Target, a Tat pathway signal sequence domain protein from Alphaproteobacteria: MTIHRGKAIAWALLLAMLPGAFAATGAQAADGRLGVELNKLETLSSACRAYLVLSNKTGMAFSDLKLDLVIFDNDGIVARRVAVQGAPVTAGKTTLKVFDIDGVNCDGIGRFLLNGVMTCAAASGGADDCVSLIDTSSRAKAPLIK

Starting design, a 69-residue minibinder: DNMTPEEYYEKMKPKFEKFAKEKGLEDKISLKLKDGFLHLKFKEKENVDAILEFIEKYKFDPSMIQVGQ

Computed backbone of the complex, before any changes:
Amino acid sequence: MTIHRGKAIAWALLLAMLPGAFAATGAQAADGRLGVELNKLETLSSACRAYLVLSNKTGMAFSDLKLDLVIFDNDGIVARRVAVQGAPVTAGKTTLKVFDIDGVNCDGIGRFLLNGVMTCAAASGGADDCVSLIDTSSRAKAPLIK
Amino acid sequence: DNMTPEEYYEKMKPKFEKFAKEKGLEDKISLKLKDGFLHLKFKEKENVDAILEFIEKYKFDPSMIQVGQ
């Protein structure tokens, strides 16, 4: 009594190769630039006092930002060369740097040149060329060029 | 000056408070002593001009201050 079930062999191996490439590397680059504005020159008895407004729209904090400034007289001759520490500069914030240019009358200054950035340290990662992030402007009588 | 940061702060604080009050900026600008520096703070970029005016009027020593938002 009773014959049992026939074997049906269905080897349908669906090789579902899951595409499992999760390459989620989010390198977040800075979106903006660092504005350096020469805002004011103030005549002192034996110096010219300069006021820089640094507007940091890079999304990076700077812990070191040494600016190499060359000061030209009204005849275009180098009068002084000064290093200015622009740091600390907080991400997304505006800071003010005040420094004195000794032995120079403000009226004798023809222009400022941002010659480069001598040292640069950003808290969120390094930039290869921090001077390339900087836009210069002036509200003072003398221009600030790059 | 040979003043300590604390002595300089005590000298400048009442001048700053009077200035801020006269400008109507008590809630926009501040002066605080922290880590051996006088911190001049401003809330908005437009308040920078008031800070510049204060620094110039009272002949602030740049070596003793930090200024920023």
């Amino acid at each position: 009594m009773t014959i049992h079930r026939g074997k049906a062999i269905a080897w349908a191996l669906l090789l579902a190769m899951l595409p499992g490439a999760f390459a989620a590397t989010g390198a977040q680059a800075a979106d903006g630039r660092l504005g350096v504005e020469l805002n004011k020159l103030e005549t002192l008895s034996s110096a010219c006092r300069a006021y820089l407004v640094l507007s940091n729209k890079t999304g990076m904090a700077f812990s070191d930002l040494k600016l190499d400034l060359v000061i030209f007289d009204n005849d275009g001759i180098v009068a002084r060369r000064v290093a200015v520490q622009g740091a600390p500069v907080t991400a997304g914030k505006t800071t003010l740097k005040v420094f004195d240019i000794d032995g120079v009358n403000c009226d004798g200054i023809g222009r400022f040149l941002l010659n480069g950035v001598m040292t640069c340290a950003a808290a969120s990662g390094g930039a290869d060329d921090c001077v390339s992030l900087i836009d210069t402007s002036s509200r003072a009588k003398a221009p600030l060029i790059k | 000056d040979n003043m300590t940061p604390e002595e300089y702060y005590e000298k400048m604080k009442p001048k700053f408070e009077k200035f801020a009050k006269e400008k109507g900026l008590e809630d926009k600008i501040s002066l605080k002593l922290k880590d051996g520096f006088l911190h001049l703070k401003f809330k908005e970029k437009e308040n920078v001009d008031a800070i510049l005016e204060f620094i110039e009027k009272y002949k602030f020593d740049p070596s003793m201050i930090q200024v920023g938002q």

The site lies mostly on target strands, with Tyr51, Val53, Leu96 and Val98 among charged residues such as Lys40, Glu42 and Arg49. Target loops add Lys57 and Arg139. The binder lays its second helix on this surface and pairs its C-terminal backbone with target Thr94 and Leu96. All structures, and all judgments of whether a mutation strengthens, weakens or preserves binding, are computed rather than measured.

## Candidate 1: V67W

Binder Val67, in the third strand, rests against target Leu96, and their backbones share a hydrogen bond. Does V67W leave predicted binding unchanged?

Result: No, predicted binding drops sharply, and the starting design remains the current lead. No reliable pose emerges. Tryptophan is probably too bulky to let the strands pair.

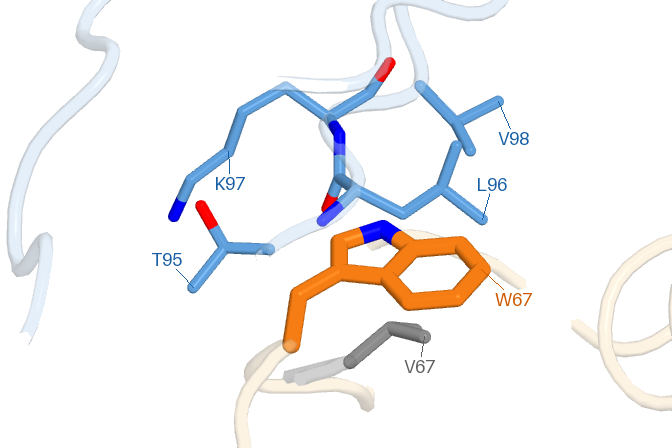
V67W laid onto the earlier design's pose, with the old side chain gray, the new one orange and target Thr95, Leu96, Lys97 and Val98 blue. Each close-up shows one of several predicted models, with close polar atoms joined by dashes; only those that persist from model to model count as bonds in the text.

## Candidate 2: Q69Y

Gln69, the binder's last residue, touches target Lys93 and hydrogen-bonds to the backbone of target Thr94 through both backbone and side chain. Does Q69Y improve predicted binding?

Result: No, it makes predicted binding much worse and is dropped. The binder cannot be placed with confidence, perhaps because a rigid ring cannot reproduce the amide's fit.

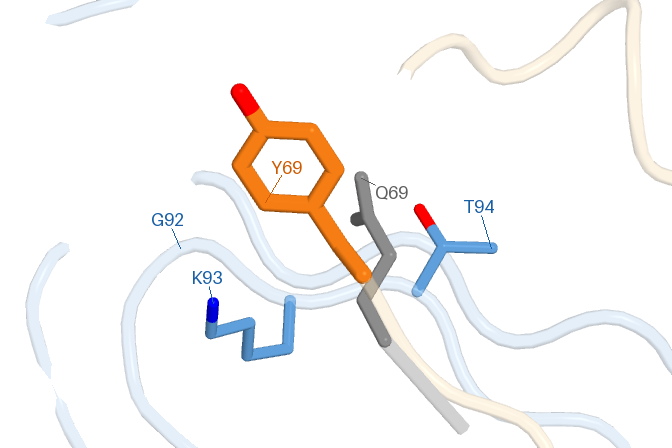
Q69Y beside target Gly92, Lys93 and Thr94.

## Candidate 3: D49E

Binder Asp49, in the second helix, only grazes target Arg139. Does D49E push the modelled affinity up or down?

Result: Up, in the model, so this becomes the current lead. Glu49 forms a salt bridge with target Arg139, and binder Gln69 gains packing against target Thr94. The longer side chain plausibly suits this spot better, though the bridge need not be the cause.

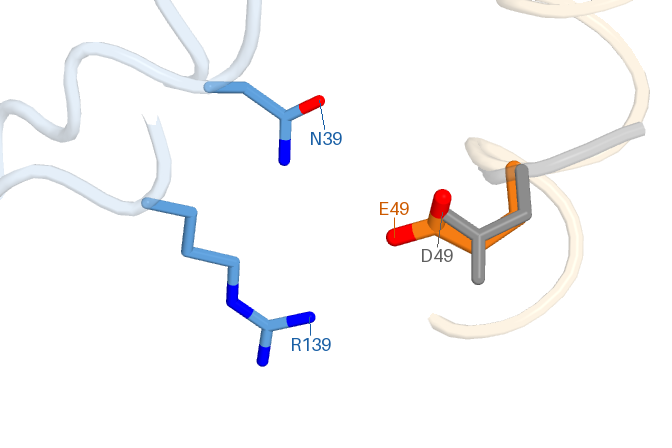
D49E with target Asn39 and Arg139.

## Candidate 4: E56N

Binder Glu56, in the second helix, forms a salt bridge with target Lys40 and lies against the like-charged target Glu42. Will E56N let the binder engage more strongly in the model?

Result: No, far less strongly by prediction, and Glu56 stays. There is no dependable pose to inspect, but the bridge may be worth more than relief from the neighbouring negative charge.

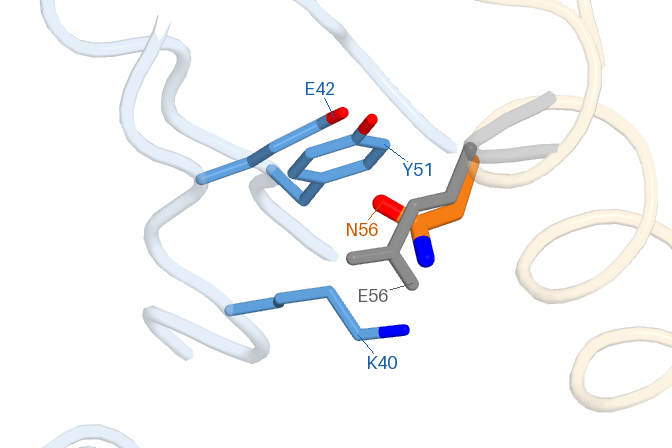
E56N near target Lys40, Glu42 and Tyr51.

## Candidate 5: K45E

Binder Lys45, in the second helix, touches target Thr94 and sits near the positive target Lys57. Is predicted binding worse after K45E than in the current lead?

Result: No, it is predicted to bind better, and K45E joins D49E in the current lead. Glu45 keeps the Thr94 contact, hydrogen-bonds to target Ser55 and forms a salt bridge with Lys57. Ending the repulsion between two lysines likely helps.

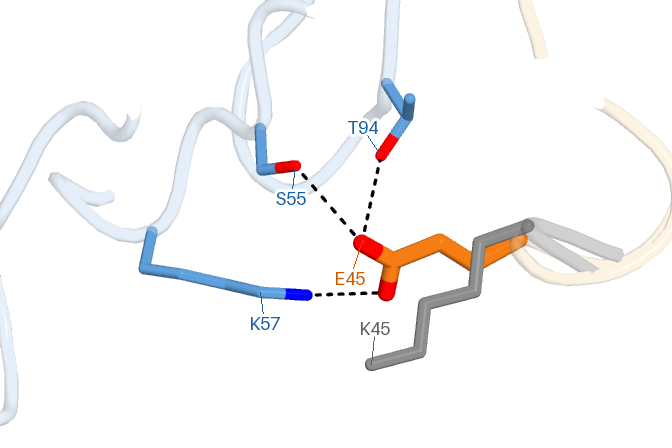
K45E with target Ser55, Lys57 and Thr94.

## Candidate 6: E49N

Binder Glu49 pairs its charge with target Arg139. Compared with the current lead, does the E49N version have improved predicted binding?

Result: No, predicted binding is on a par, and Glu49 is retained. Asn49 only brushes Arg139, so the salt bridge appears dispensable. The contacts leave unexplained why aspartate is less suitable here.

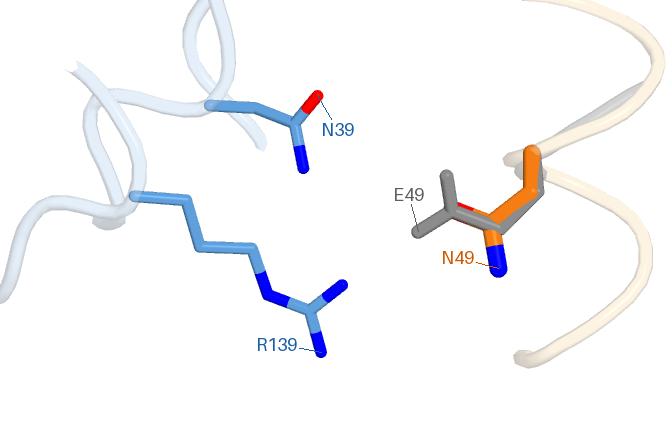
E49N beside target Asn39 and Arg139.

## Candidate 7: Q69F

Binder Gln69 now lies against target Lys93 and Thr94, still hydrogen-bonded to the latter's backbone. Does Q69F leave computed binding unchanged?

Result: No, computed binding falls steeply, and the mutation is discarded. As with tyrosine, no trustworthy pose results, suggesting that aromatic rings fit poorly where the target backbone offers a polar partner.

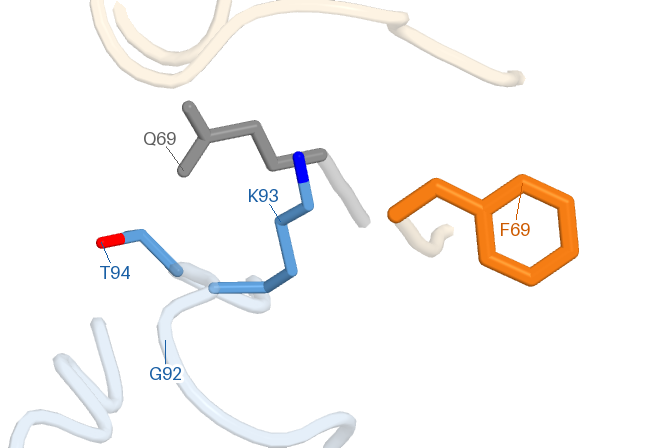
Q69F near target Gly92, Lys93 and Thr94.

## Candidate 8: V67L

Binder Val67 provides both packing and backbone pairing with target Leu96. Does V67L improve predicted binding?

Result: No, it makes predicted binding worse, so Val67 stays. Leu67 still touches target Leu96, as binder Phe42, Val48 and Ile51 now do, but its backbone hydrogen bond is gone. So is one from the backbone of binder Leu52 to target Lys40. The larger side chain seems to pry the strands apart, and added packing does not compensate.

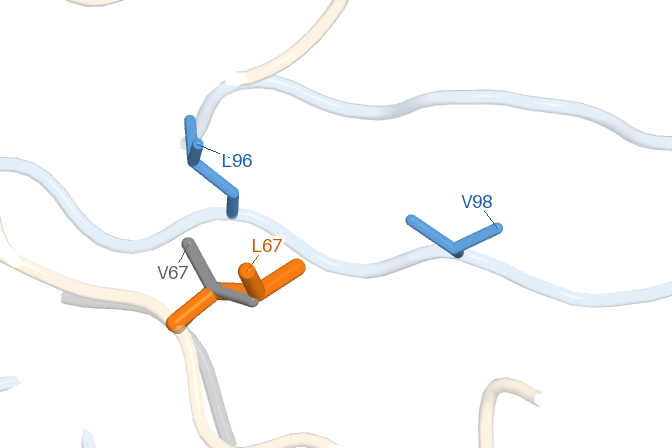
V67L with target Leu96 and Val98.

## Candidate 9: E56K

Binder Glu56 touches both target Lys40, which attracts it, and target Glu42, which repels it. Would you expect E56K to push affinity up or down?

Result: Far down, according to the prediction, and the current lead stands. Lys56 keeps only the Glu42 contact. Binder Glu45, Glu49 and Leu52 also lose their polar links to target Ser55, Arg139 and Lys40, respectively. Losing the bridge at 56 may unsettle the whole helix.

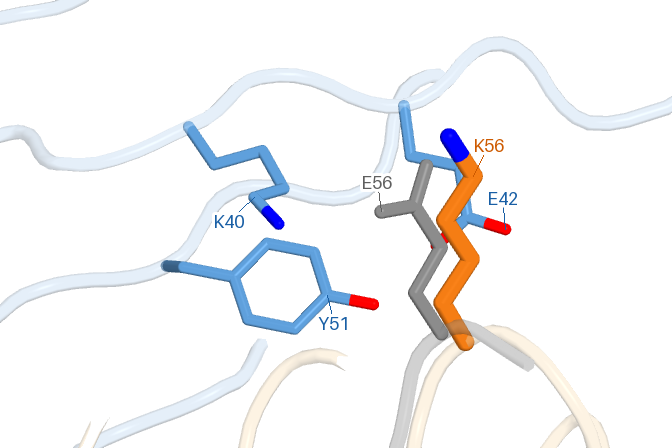
E56K beside target Lys40, Glu42 and Tyr51.

## Candidate 10: L52I

Binder Leu52, in the second helix, rests on target Tyr51 and Leu96, and its backbone hydrogen-bonds to target Lys40. Will L52I let the modelled binder engage more strongly?

Result: Yes, much more strongly by prediction, and L52I enters the current lead. Ile52 gives up that hydrogen bond but packs against target Asn39 and Lys40 as well as Tyr51 and Leu96. Binder Val48 now meets target Val53, and binder Glu49 hydrogen-bonds to target Asn39, while also nearing the like-charged target Glu37. Branching closer to the backbone probably seats the helix more snugly.

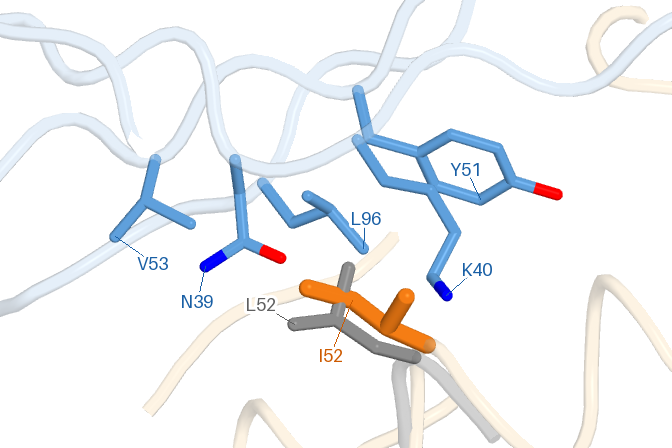
L52I among target Asn39, Lys40, Tyr51, Val53 and Leu96.

## Candidate 11: F42R

Binder Phe42, in the second strand, leans on target Thr94. Is the design expected to bind worse after F42R than the current lead does?

Result: Yes, it is expected to bind far worse, and Phe42 stays. The pose becomes uncertain. A flexible, charged side chain may be a poor substitute for a nonpolar ring in this packing role.

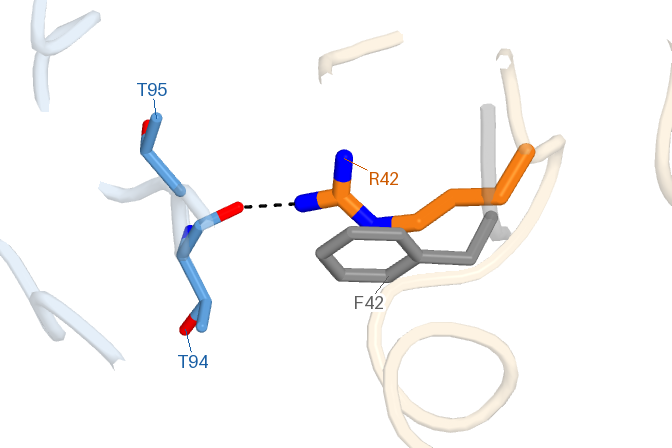
F42R near target Thr94 and Thr95.

## Candidate 12: K59T

Binder Lys59, in a loop, forms a salt bridge with target Glu42. Does the K59T version show better computed binding than the current lead?

Result: No, computed binding is comparable, and Lys59 is kept. Thr59 loses the bridge and makes only glancing contact with target Arg49. The charge pair apparently adds little, as is common when water can compete for both partners.

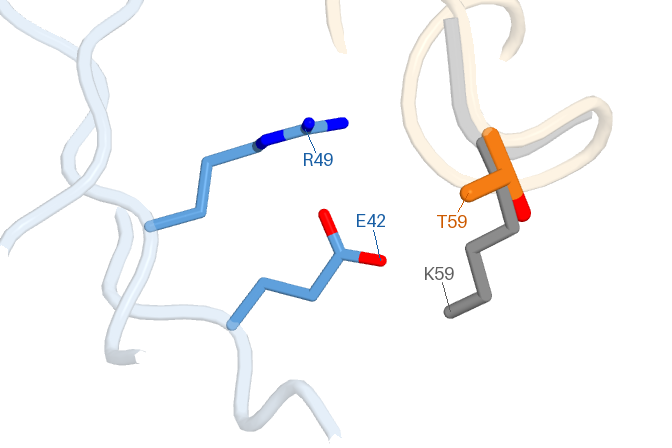
K59T with target Glu42 and Arg49.

## Candidate 13: F42W

Binder Phe42 has target Thr94 as its packing partner. Does F42W leave predicted binding unchanged?

Result: No, predicted binding goes down greatly, and the mutation is set aside. Trp42 reaches target Thr94, Thr95 and Leu96, but binder Val67 loses its backbone hydrogen bond with Leu96. The larger ring likely gains contact at the expense of strand pairing.

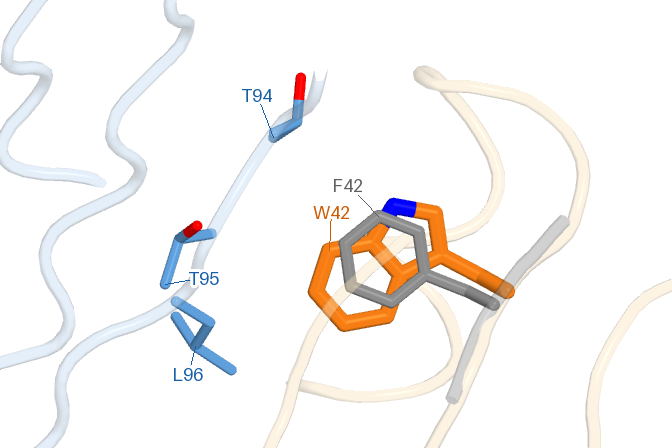
F42W beside target Thr94, Thr95 and Leu96.

## Candidate 14: V67A

In the current lead, binder Val67 still touches target Leu96 and pairs with its backbone. Does V67A improve modelled binding?

Result: No, it is roughly neutral in the model, and Val67 remains. Ala67 preserves both interactions. Together with leucine and tryptophan, this suggests that leaving room for backbone pairing matters more than hydrophobic bulk.

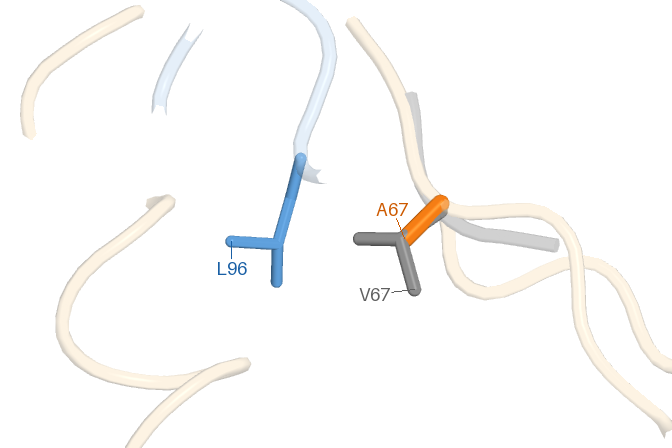
V67A next to target Leu96.

## Candidate 15: E56R

Binder Glu56 lies against target Lys40 and Glu42, forming a salt bridge with the lysine. Does E56R move predicted affinity up or down?

Result: Down, by prediction, so Glu56 is retained. Arg56 packs against target Lys40, Glu42 and Tyr51, but brings positive charge close to Lys40. All three replacements remove the negative charge, which points to the bridge as the important feature.

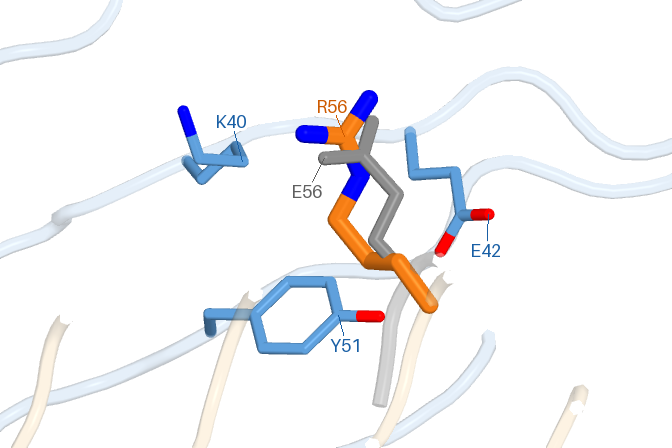
E56R with target Lys40, Glu42 and Tyr51.

## Candidate 16: Q69D

Binder Gln69 contacts target Lys93 and Thr94 and hydrogen-bonds to the Thr94 backbone. Will Q69D let the binder engage more strongly in the model?

Result: No, it is predicted to engage less strongly, and Gln69 stays. Asp69 makes the same kinds of contact with the same partners, so these do not explain the decline.

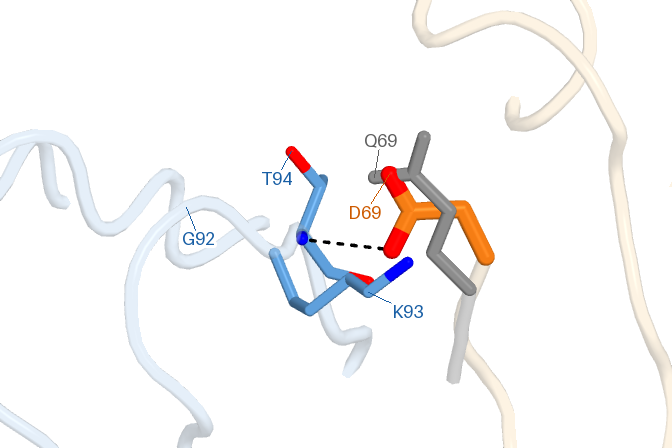
Q69D beside target Gly92, Lys93 and Thr94.

## Candidate 17: E45Q

Binder Glu45 has a hydrogen bond to target Ser55, a salt bridge with target Lys57 and contact with target Thr94. Is predicted binding worse after E45Q than in the current lead?

Result: No, predicted binding is about the same, and Glu45 is kept. Gln45 loses only the bridge. The benefit of K45E therefore probably comes from removing positive charge or gaining the Ser55 bond, more than from pairing with Lys57.

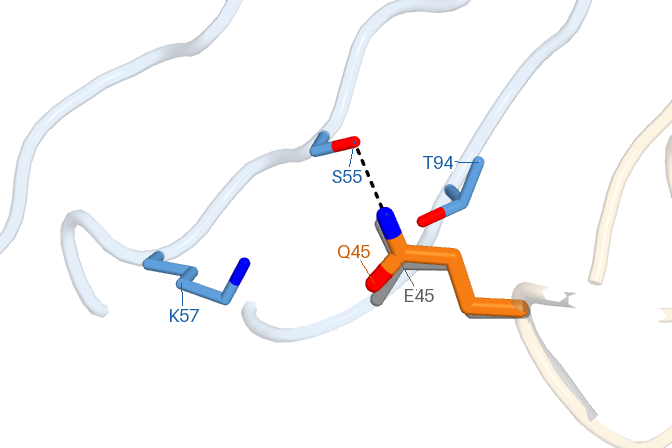
E45Q near target Ser55, Lys57 and Thr94.

## What the target favors

The best design carries K45E/D49E/L52I and is predicted to bind far better than the start.

Final sequence: DNMTPEEYYEKMKPKFEKFAKEKGLEDKISLKLKDGFLHLKFKEEENVEAIIEFIEKYKFDPSMIQVGQ

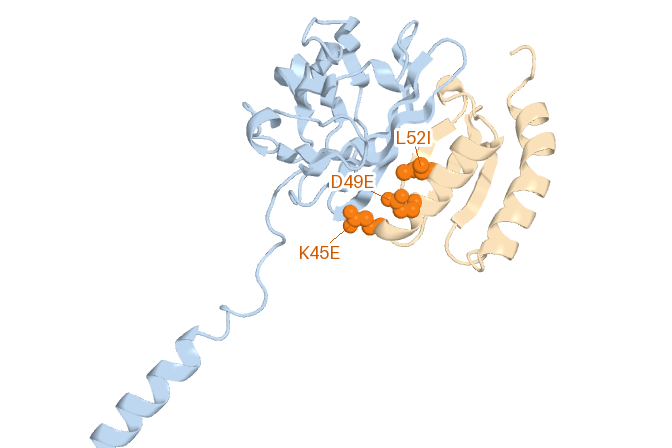
The final complex, with the target pale blue, the binder pale orange and the side chains changed by K45E/D49E/L52I as orange spheres.

Along the binder's second helix, the predictions favor isoleucine at 52, against target Tyr51 and Leu96, and glutamate at 56, paired with target Lys40. They accept glutamate or glutamine at 45, glutamate or asparagine at 49, and lysine or threonine at loop position 59. Among the salt bridges tested, only the one from 56 appears necessary.

Where the backbones pair, the predictions favor a small side chain at binder position 67, either valine or alanine, with glutamine at 69 and phenylalanine at 42. They disfavor positive charge at 42, 45 and 56, aromatic rings or aspartate at 69, and extra bulk at 42 or 67, where new contacts can cost the backbone hydrogen bond to target Leu96.